The target was a DUF3244 domain-containing protein from Clostridium, or possibly one domain of it: MKKLKKLIIYTFIILSIITNTSINANAHASEPVPTAKIYTEGIYHFDKSIGKKVTLKLITPQKPITVIIIEDEHDKLKYYFNLNKNIPLTDVFLDIPISKHTVLLEGPGQLSLTFEE

The starting design was a minibinder of 71 residues: SAEVQFYLELIAAMARVIAGHHPITPAKIRKAEEAQEKLQGMNEDEQLAYLKELAQETIRELKAINKEIDQ

Backbone model:
Amino acid sequence: MKKLKKLIIYTFIILSIITNTSINANAHASEPVPTAKIYTEGIYHFDKSIGKKVTLKLITPQKPITVIIIEDEHDKLKYYFNLNKNIPLTDVFLDIPISKHTVLLEGPGQLSLTFEE
Amino acid sequence: SAEVQFYLELIAAMARVIAGHHPITPAKIRKAEEAQEKLQGMNEDEQLAYLKELAQETIRELKAINKEIDQ
């Protein structure tokens, strides 16, 4: 019990101490055509994409990236997974179009996204 | 528990990206300290429920940043 509580404390301390000097970003991805683009760490909303199938491919085999997909209306976590050298490619399937989701990318890797209906 | 660890890792990942867009304020540090204090007084079931709510708050903050970027 105390070991678990110490782990919780360390996690929140890390959250509290993370520092960054750059706040302003115009990193809104617009995807009107189902073509592959390269994405890095950031927060994305694909306003013009109507696809329900997203293919994610890790471009940087030695640099992983975590993918988090949240459904906007209910703030529901839909997907949470890591792309790495062992799992460099995955397809995700959505009940509603990707344009109704917020996508978070965390980590040093670069990936491509392809949207299909 | 694995469920508690899952939510801690999820929240940490989101917060790292959020911190890249918004500076960590003294108010946010105090909120994190209060959350840590509350968690120490909870059993695992209570911790899980609390972390699920904290994850929802973090998701809302992330979406608010996305709206700012869209502007």

The site centred on a hydrophobic strand surface formed by target Ile43, Ile68, Ile70, Leu77, Tyr80 and Leu104. The binder's first helix covered it with Phe6, Leu10, Met14, Val17 and His21, and its third helix added Ile59, Leu62, Ile65 and Asn66. Binder Arg16 formed a salt bridge with target Glu106, as did binder Lys63 with target Asp75.

All structures and changes in binding were computed, and none was checked by measurement. Each candidate was made from, and compared with, the best design so far, called the template.

## Candidate 1: M14Y and P23W

M14Y in the first helix, together with P23W in the following loop, was disfavored by the calculation. Binder Met14 had rested on target Leu104, while binder Pro23 had no regular partner. The candidate could not be placed reliably on the target. A rigid ring may have fitted poorly where flexible methionine had lain, but the tryptophan could also have been responsible.

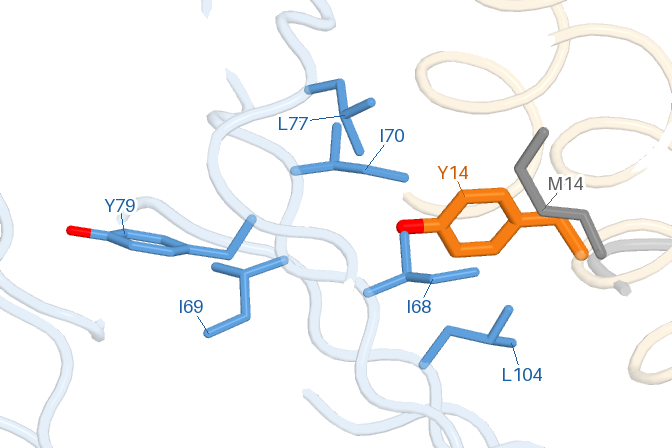
M14Y is overlaid on the template's pose near target Ile68, Ile70 and Leu104, with the old side chain gray, the new one orange and target residues blue. Throughout, dashed lines are the polar contacts of just the one model drawn; the discussion ignores those that don't recur across predictions.

## Candidate 2: L54Y and I59L

The third-helix edits L54Y and I59L brought a predicted loss. Binder Leu54 had made no consistent contact, whereas binder Ile59 had lain against target Ile70 and Asp75. Leucine branches farther from the backbone than isoleucine and might have spoiled that fit, although no dependable model of the complex emerged to distinguish the edits.

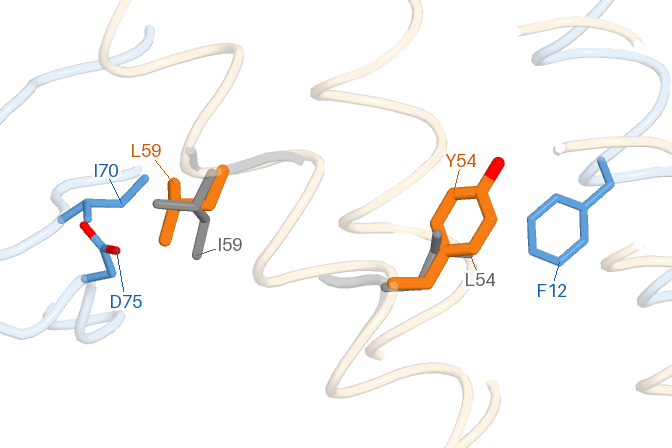
I59L and L54Y are superimposed on the template's pose, with target Phe12, Ile70 and Asp75.

## Candidate 3: A15F

A15F, in the first helix, was predicted to be tolerated. Alanine had lacked a stable partner, and phenylalanine reached target Ile17. This added hydrophobic contact, away from the strand surface, apparently contributed little, and the edit was not kept.

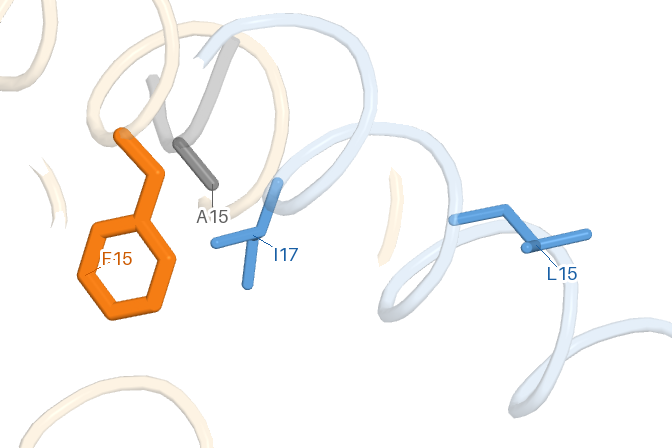
A15F is shown with target Leu15 and Ile17.

## Candidate 4: V17S and I59L

With V17S and I59L, predicted affinity was lower. Binder Val17 had nestled among target Glu41, Gly42, Ile43, Leu104 and Glu106, a space that small, polar serine would probably fill poorly. The candidate's binding geometry remained uncertain, however, and I59L, shared with candidate 2, could have contributed to both losses.

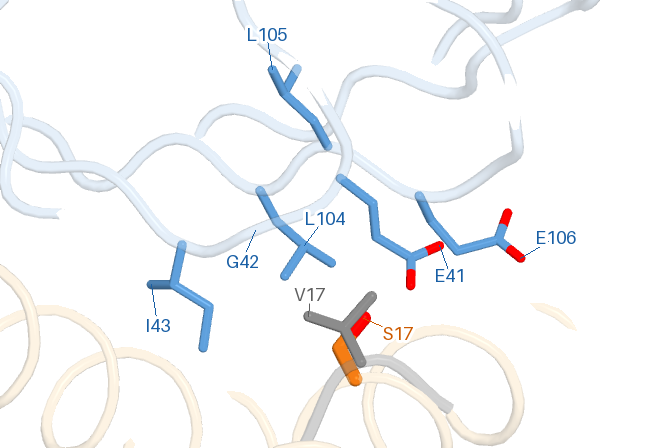
V17S is laid onto the template's pose among target Glu41, Gly42, Ile43, Leu104 and Glu106.

## Candidate 5: H21Y

H21Y, at the end of the first helix, produced a large predicted gain. Histidine had simply leaned on target Ile43. Tyrosine packed against target Ala27, Gly42 and Ile43 and formed hydrogen bonds to the backbone of Ala27 and Ile43. Its longer, hydroxyl-tipped side chain seemed well suited to a spot offering both nonpolar surface and accessible backbone. Elsewhere, binder Leu62 moved from target Leu104 to Ile70. This candidate became the template.

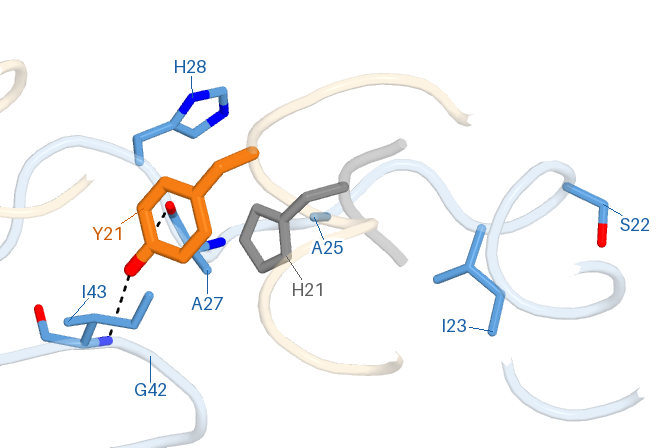
H21Y appears beside target Ala27, Gly42 and Ile43.

## Candidate 6: E9T and Y21V

The modelled interface deteriorated sharply with E9T and Y21V. Binder position 9 only grazed target Tyr80 with either side chain. Valine at position 21 lost the tyrosine's hydrogen bonds and packing, retaining only a faint contact with target Ala27. Its short reach and lack of a hydroxyl were the likelier cause, and the template kept Tyr21.

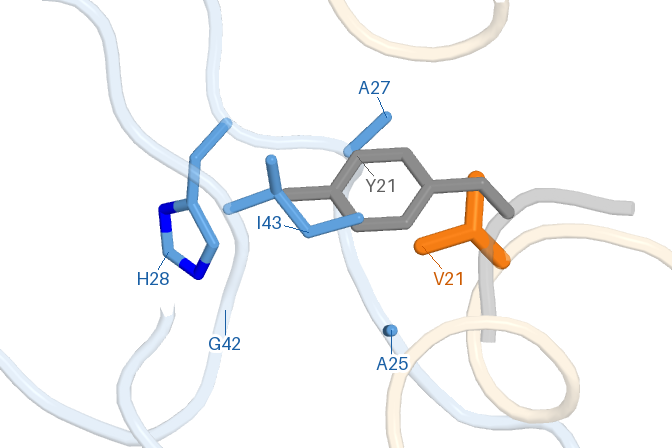
Y21V is drawn with target Ala27, Gly42 and Ile43.

## Candidate 7: A12H

A12H left predicted affinity about the same. Alanine in this first-helix position had touched target Phe12 and Ile13, whereas histidine met target Ser16. Binder Ile29 also picked up target Ile18. The exchange along the target's helical region seemed roughly even and was not carried forward.

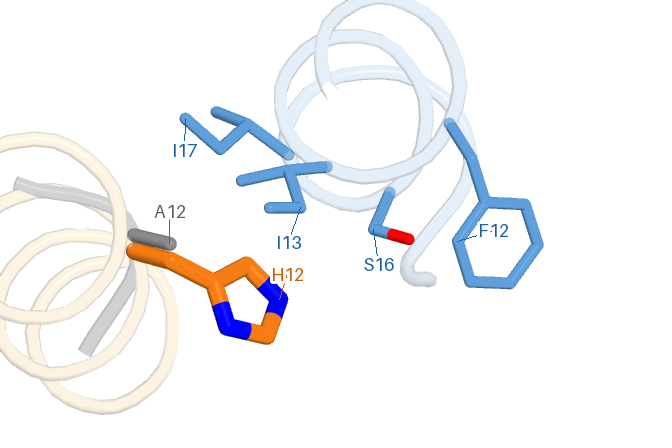
A12H is shown near target Phe12, Ile13 and Ser16.

## Candidate 8: R16K and I65A

The calculation neither favored nor disfavored R16K with I65A. Lysine preserved the arginine's salt bridges to target Glu41 and Glu106 but lost a backbone hydrogen bond to target Asn20. Alanine at position 65 largely withdrew from target Ile43, while binder Asn66 gained a hydrogen bond to that residue's backbone, perhaps in compensation. The template was unchanged.

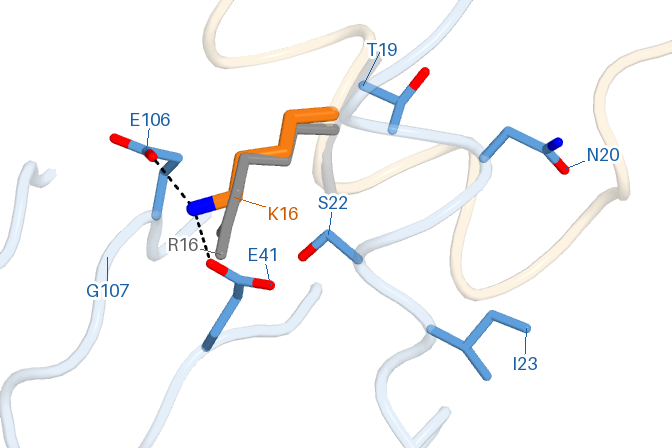
R16K is shown with target Asn20, Glu41 and Glu106.

## Candidate 9: R16K

On its own, R16K was predicted to be neutral. Lysine again paired with target Glu41 and Glu106, and it lay against target Asn20 without the backbone hydrogen bond. Positive charge therefore appeared to matter more than the shape of the group carrying it. Arginine stayed in the template.

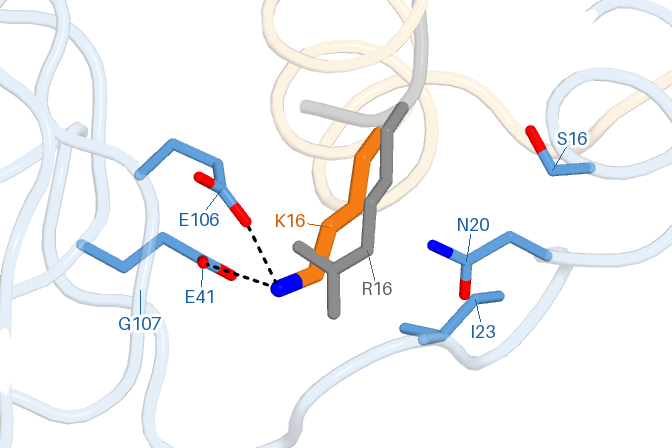
R16K appears among target Ser16, Asn20, Glu41 and Glu106.

## Candidate 10: L62V and N66Q

L62V and N66Q, a turn apart on the third helix, were favored by the calculation. Binder Leu62 had contacted target Ile70 and Thr102; in a shifted pose, valine sat against the hydrophobic target residues Ile43, Ile70 and Leu104. Position 66 left target Ile43 for Thr102 and His45, the longer glutamine forming a hydrogen bond to the histidine.

Binder Lys63 also gained a salt bridge to target Asp72, and binder Asp70 a hydrogen bond to target His45. A compact side chain beside a longer polar one may have let the helix settle better, though neither edit was tested alone. Both entered the template.

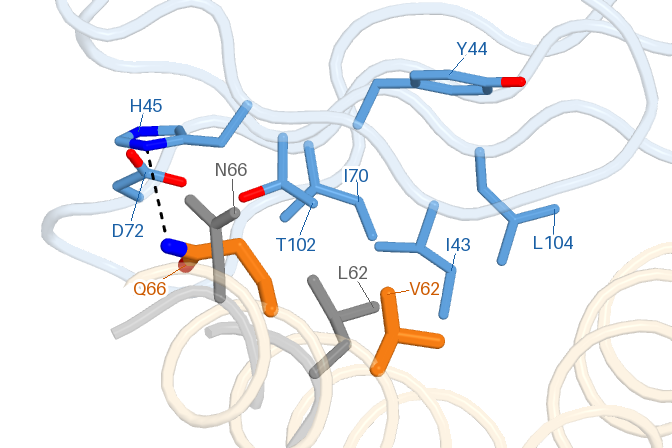
L62V and N66Q are shown with target Ile43, His45, Ile70, Thr102 and Leu104.

## Candidate 11: E44D and D70N

E44D and D70N, at opposite ends of the third helix, gave no clear predicted change. The binder shifted, and its previously unengaged position 44 formed a salt bridge with target Lys6. Binder positions 66 and 70 both lost their hydrogen bonds to target His45. Gains and losses may have cancelled, and neither edit was retained.

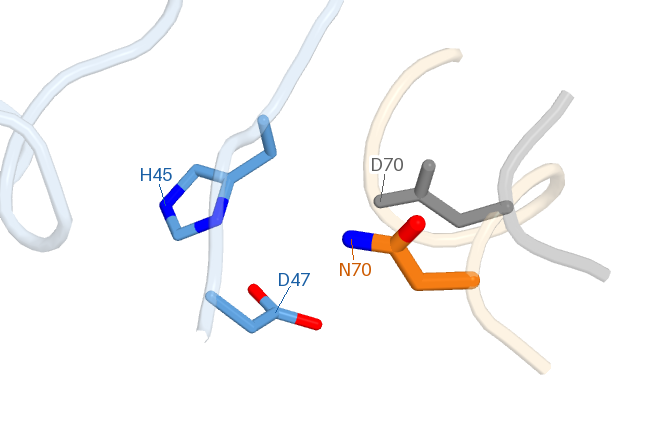
D70N is drawn beside target His45 and Asp47.

## Candidate 12: Q66M and D70N

Q66M paired with D70N was predicted to be tolerated, without advantage. The pose moved, and both positions gave up hydrogen bonds to target His45. Methionine instead spread across target Ile43, Tyr44, His45 and Thr102, suggesting that broader packing could substitute for polar bonding here. The template stood.

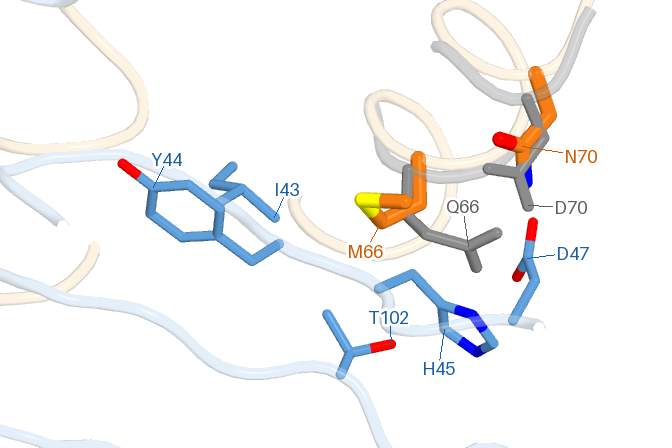
Q66M and D70N appear near target Ile43, His45 and Asp47, with the old binder laid onto the new pose.

## Candidate 13: A15Q and I24P

With A15Q and I24P, the modelled interface improved. Binder position 15 remained marginal, its glutamine just brushing target Ile17. In the binder's loop, Ile24 had rested on target Leu15, whereas proline met target Ile17. The pose shifted, and binder Arg16 gained a hydrogen bond to target Ser16, along with packing and a backbone hydrogen bond to target Asn20.

Proline restricts the backbone and may have held the loop in a useful shape, but its effect was not separated from that of glutamine. Both edits were carried forward.

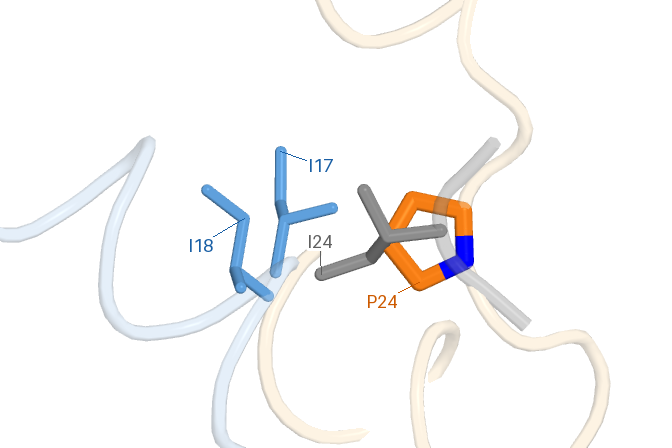
I24P is shown with target Ile17 and Ile18, the old binder superimposed on the new pose.

## Candidate 14: R16K

In the new template, R16K made little difference to predicted affinity. Lysine lacked the arginine's contacts with target Ser16 and Asn20, but kept the salt bridge to target Glu106 and added one to Glu41. Charge pairing again seemed sufficient, and the edit was not adopted.

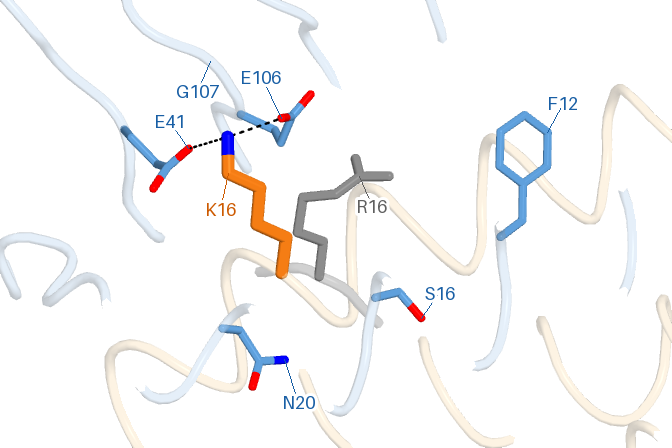
R16K is drawn with target Ser16, Asn20, Glu41 and Glu106.

## Candidate 15: L10F and A13T

The first-helix edits L10F and A13T were neutral in the calculation. Phenylalanine covered target Leu77, Tyr80 and Ile68 as leucine had, though the backbone hydrogen bond to Tyr80 disappeared. Threonine kept the alanine's contact with target Glu106, reached target Ile68 and supplied its own hydrogen bond to Tyr80. Binder Arg16 meanwhile lost its bond to target Ser16. The extra bulk apparently fitted without net benefit and was not kept.

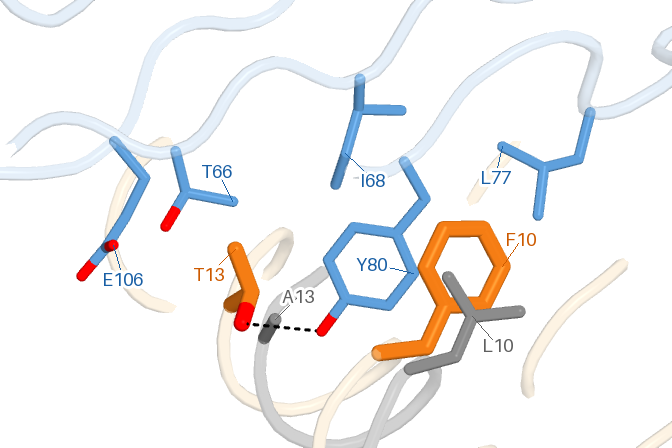
L10F and A13T appear with target Ile68, Leu77, Tyr80 and Glu106.

## Candidate 16: R16K and I69Q

Combining R16K with I69Q yielded neither a predicted gain nor a loss. Lysine once more bridged target Glu41 and Glu106. Late in the third helix, glutamine replaced the isoleucine's packing on target Ile43 with a hydrogen bond to its backbone, plausibly a fair trade. The pose shifted and binder Pro24 parted from target Ile17. The template remained as before.

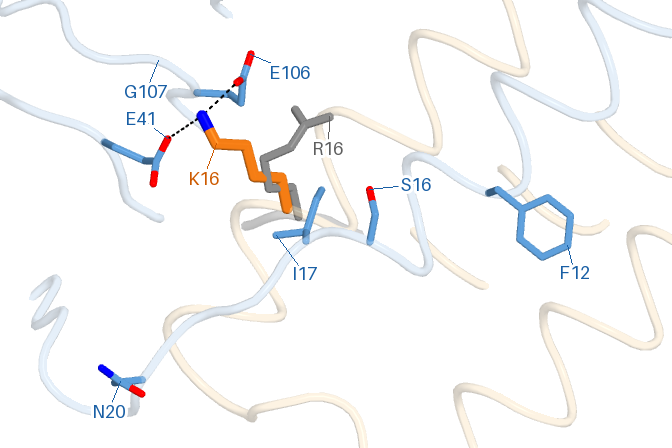
R16K is shown near target Ile17, Glu41 and Glu106.

## Candidate 17: V62Y

V62Y was predicted to be damaging. Tyrosine kept the valine's contacts with target Ile70 and Leu104 but exchanged target Ile43 for Thr102. As the pose shifted, binder Leu10 and Arg16 lost their backbone hydrogen bonds to target Tyr80 and Asn20, respectively. The ring was probably too large to fit without disturbing the first helix, and valine was retained.

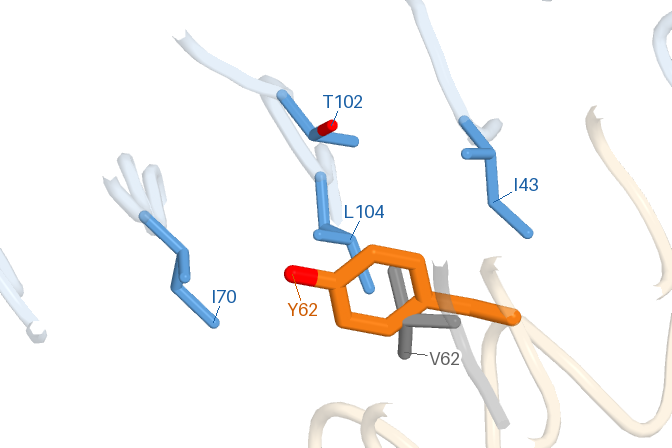
V62Y is drawn among target Ile43, Ile70, Thr102 and Leu104.

## The resulting design

Candidate 13, carrying A15Q, H21Y, I24P, L62V and N66Q, was the best overall, with a predicted affinity far higher than that of the start.

Its sequence was: SAEVQFYLELIAAMQRVIAGYHPPTPAKIRKAEEAQEKLQGMNEDEQLAYLKELAQETIREVKAIQKEIDQ

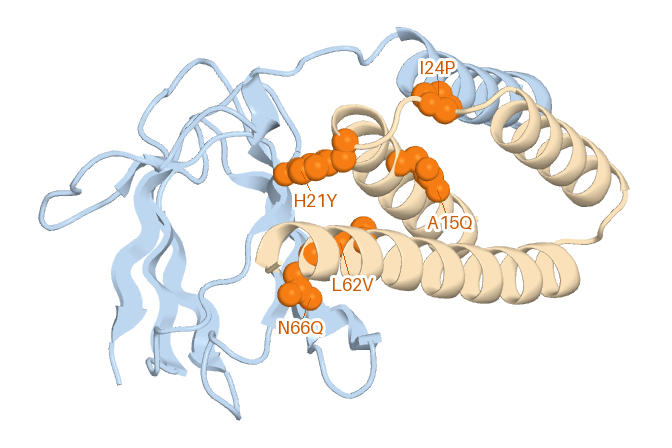
The whole final complex is shown with the target pale blue, the binder pale orange and side chains that differ from the start as orange spheres.

## What the predictions favored

The clearest preference was for tyrosine at binder position 21, packing against target Gly42 and Ile43 and bonding to the latter's backbone. Binder Leu10, Met14, Val17 and Ile59 provided nonpolar cover for the strand surface, although their individual importance was not isolated. At binder position 62, compact valine was favored over tyrosine.

Around this core, the models supported a positive charge at binder position 16, either arginine or lysine, facing target Glu106, and placed binder Lys63 by target Asp72 and Asp75. Binder position 66 accepted a long side chain, glutamine or methionine, reaching target His45. Binder Pro24 was favored in company with Gln15, whereas A12H and A15F alone offered no predicted benefit.

The calculations argued against a short side chain at binder position 21 and a bulky ring at 62. They also counselled caution with M14Y, V17S and I59L, each of which altered an existing nonpolar contact and appeared only in disfavored pairs.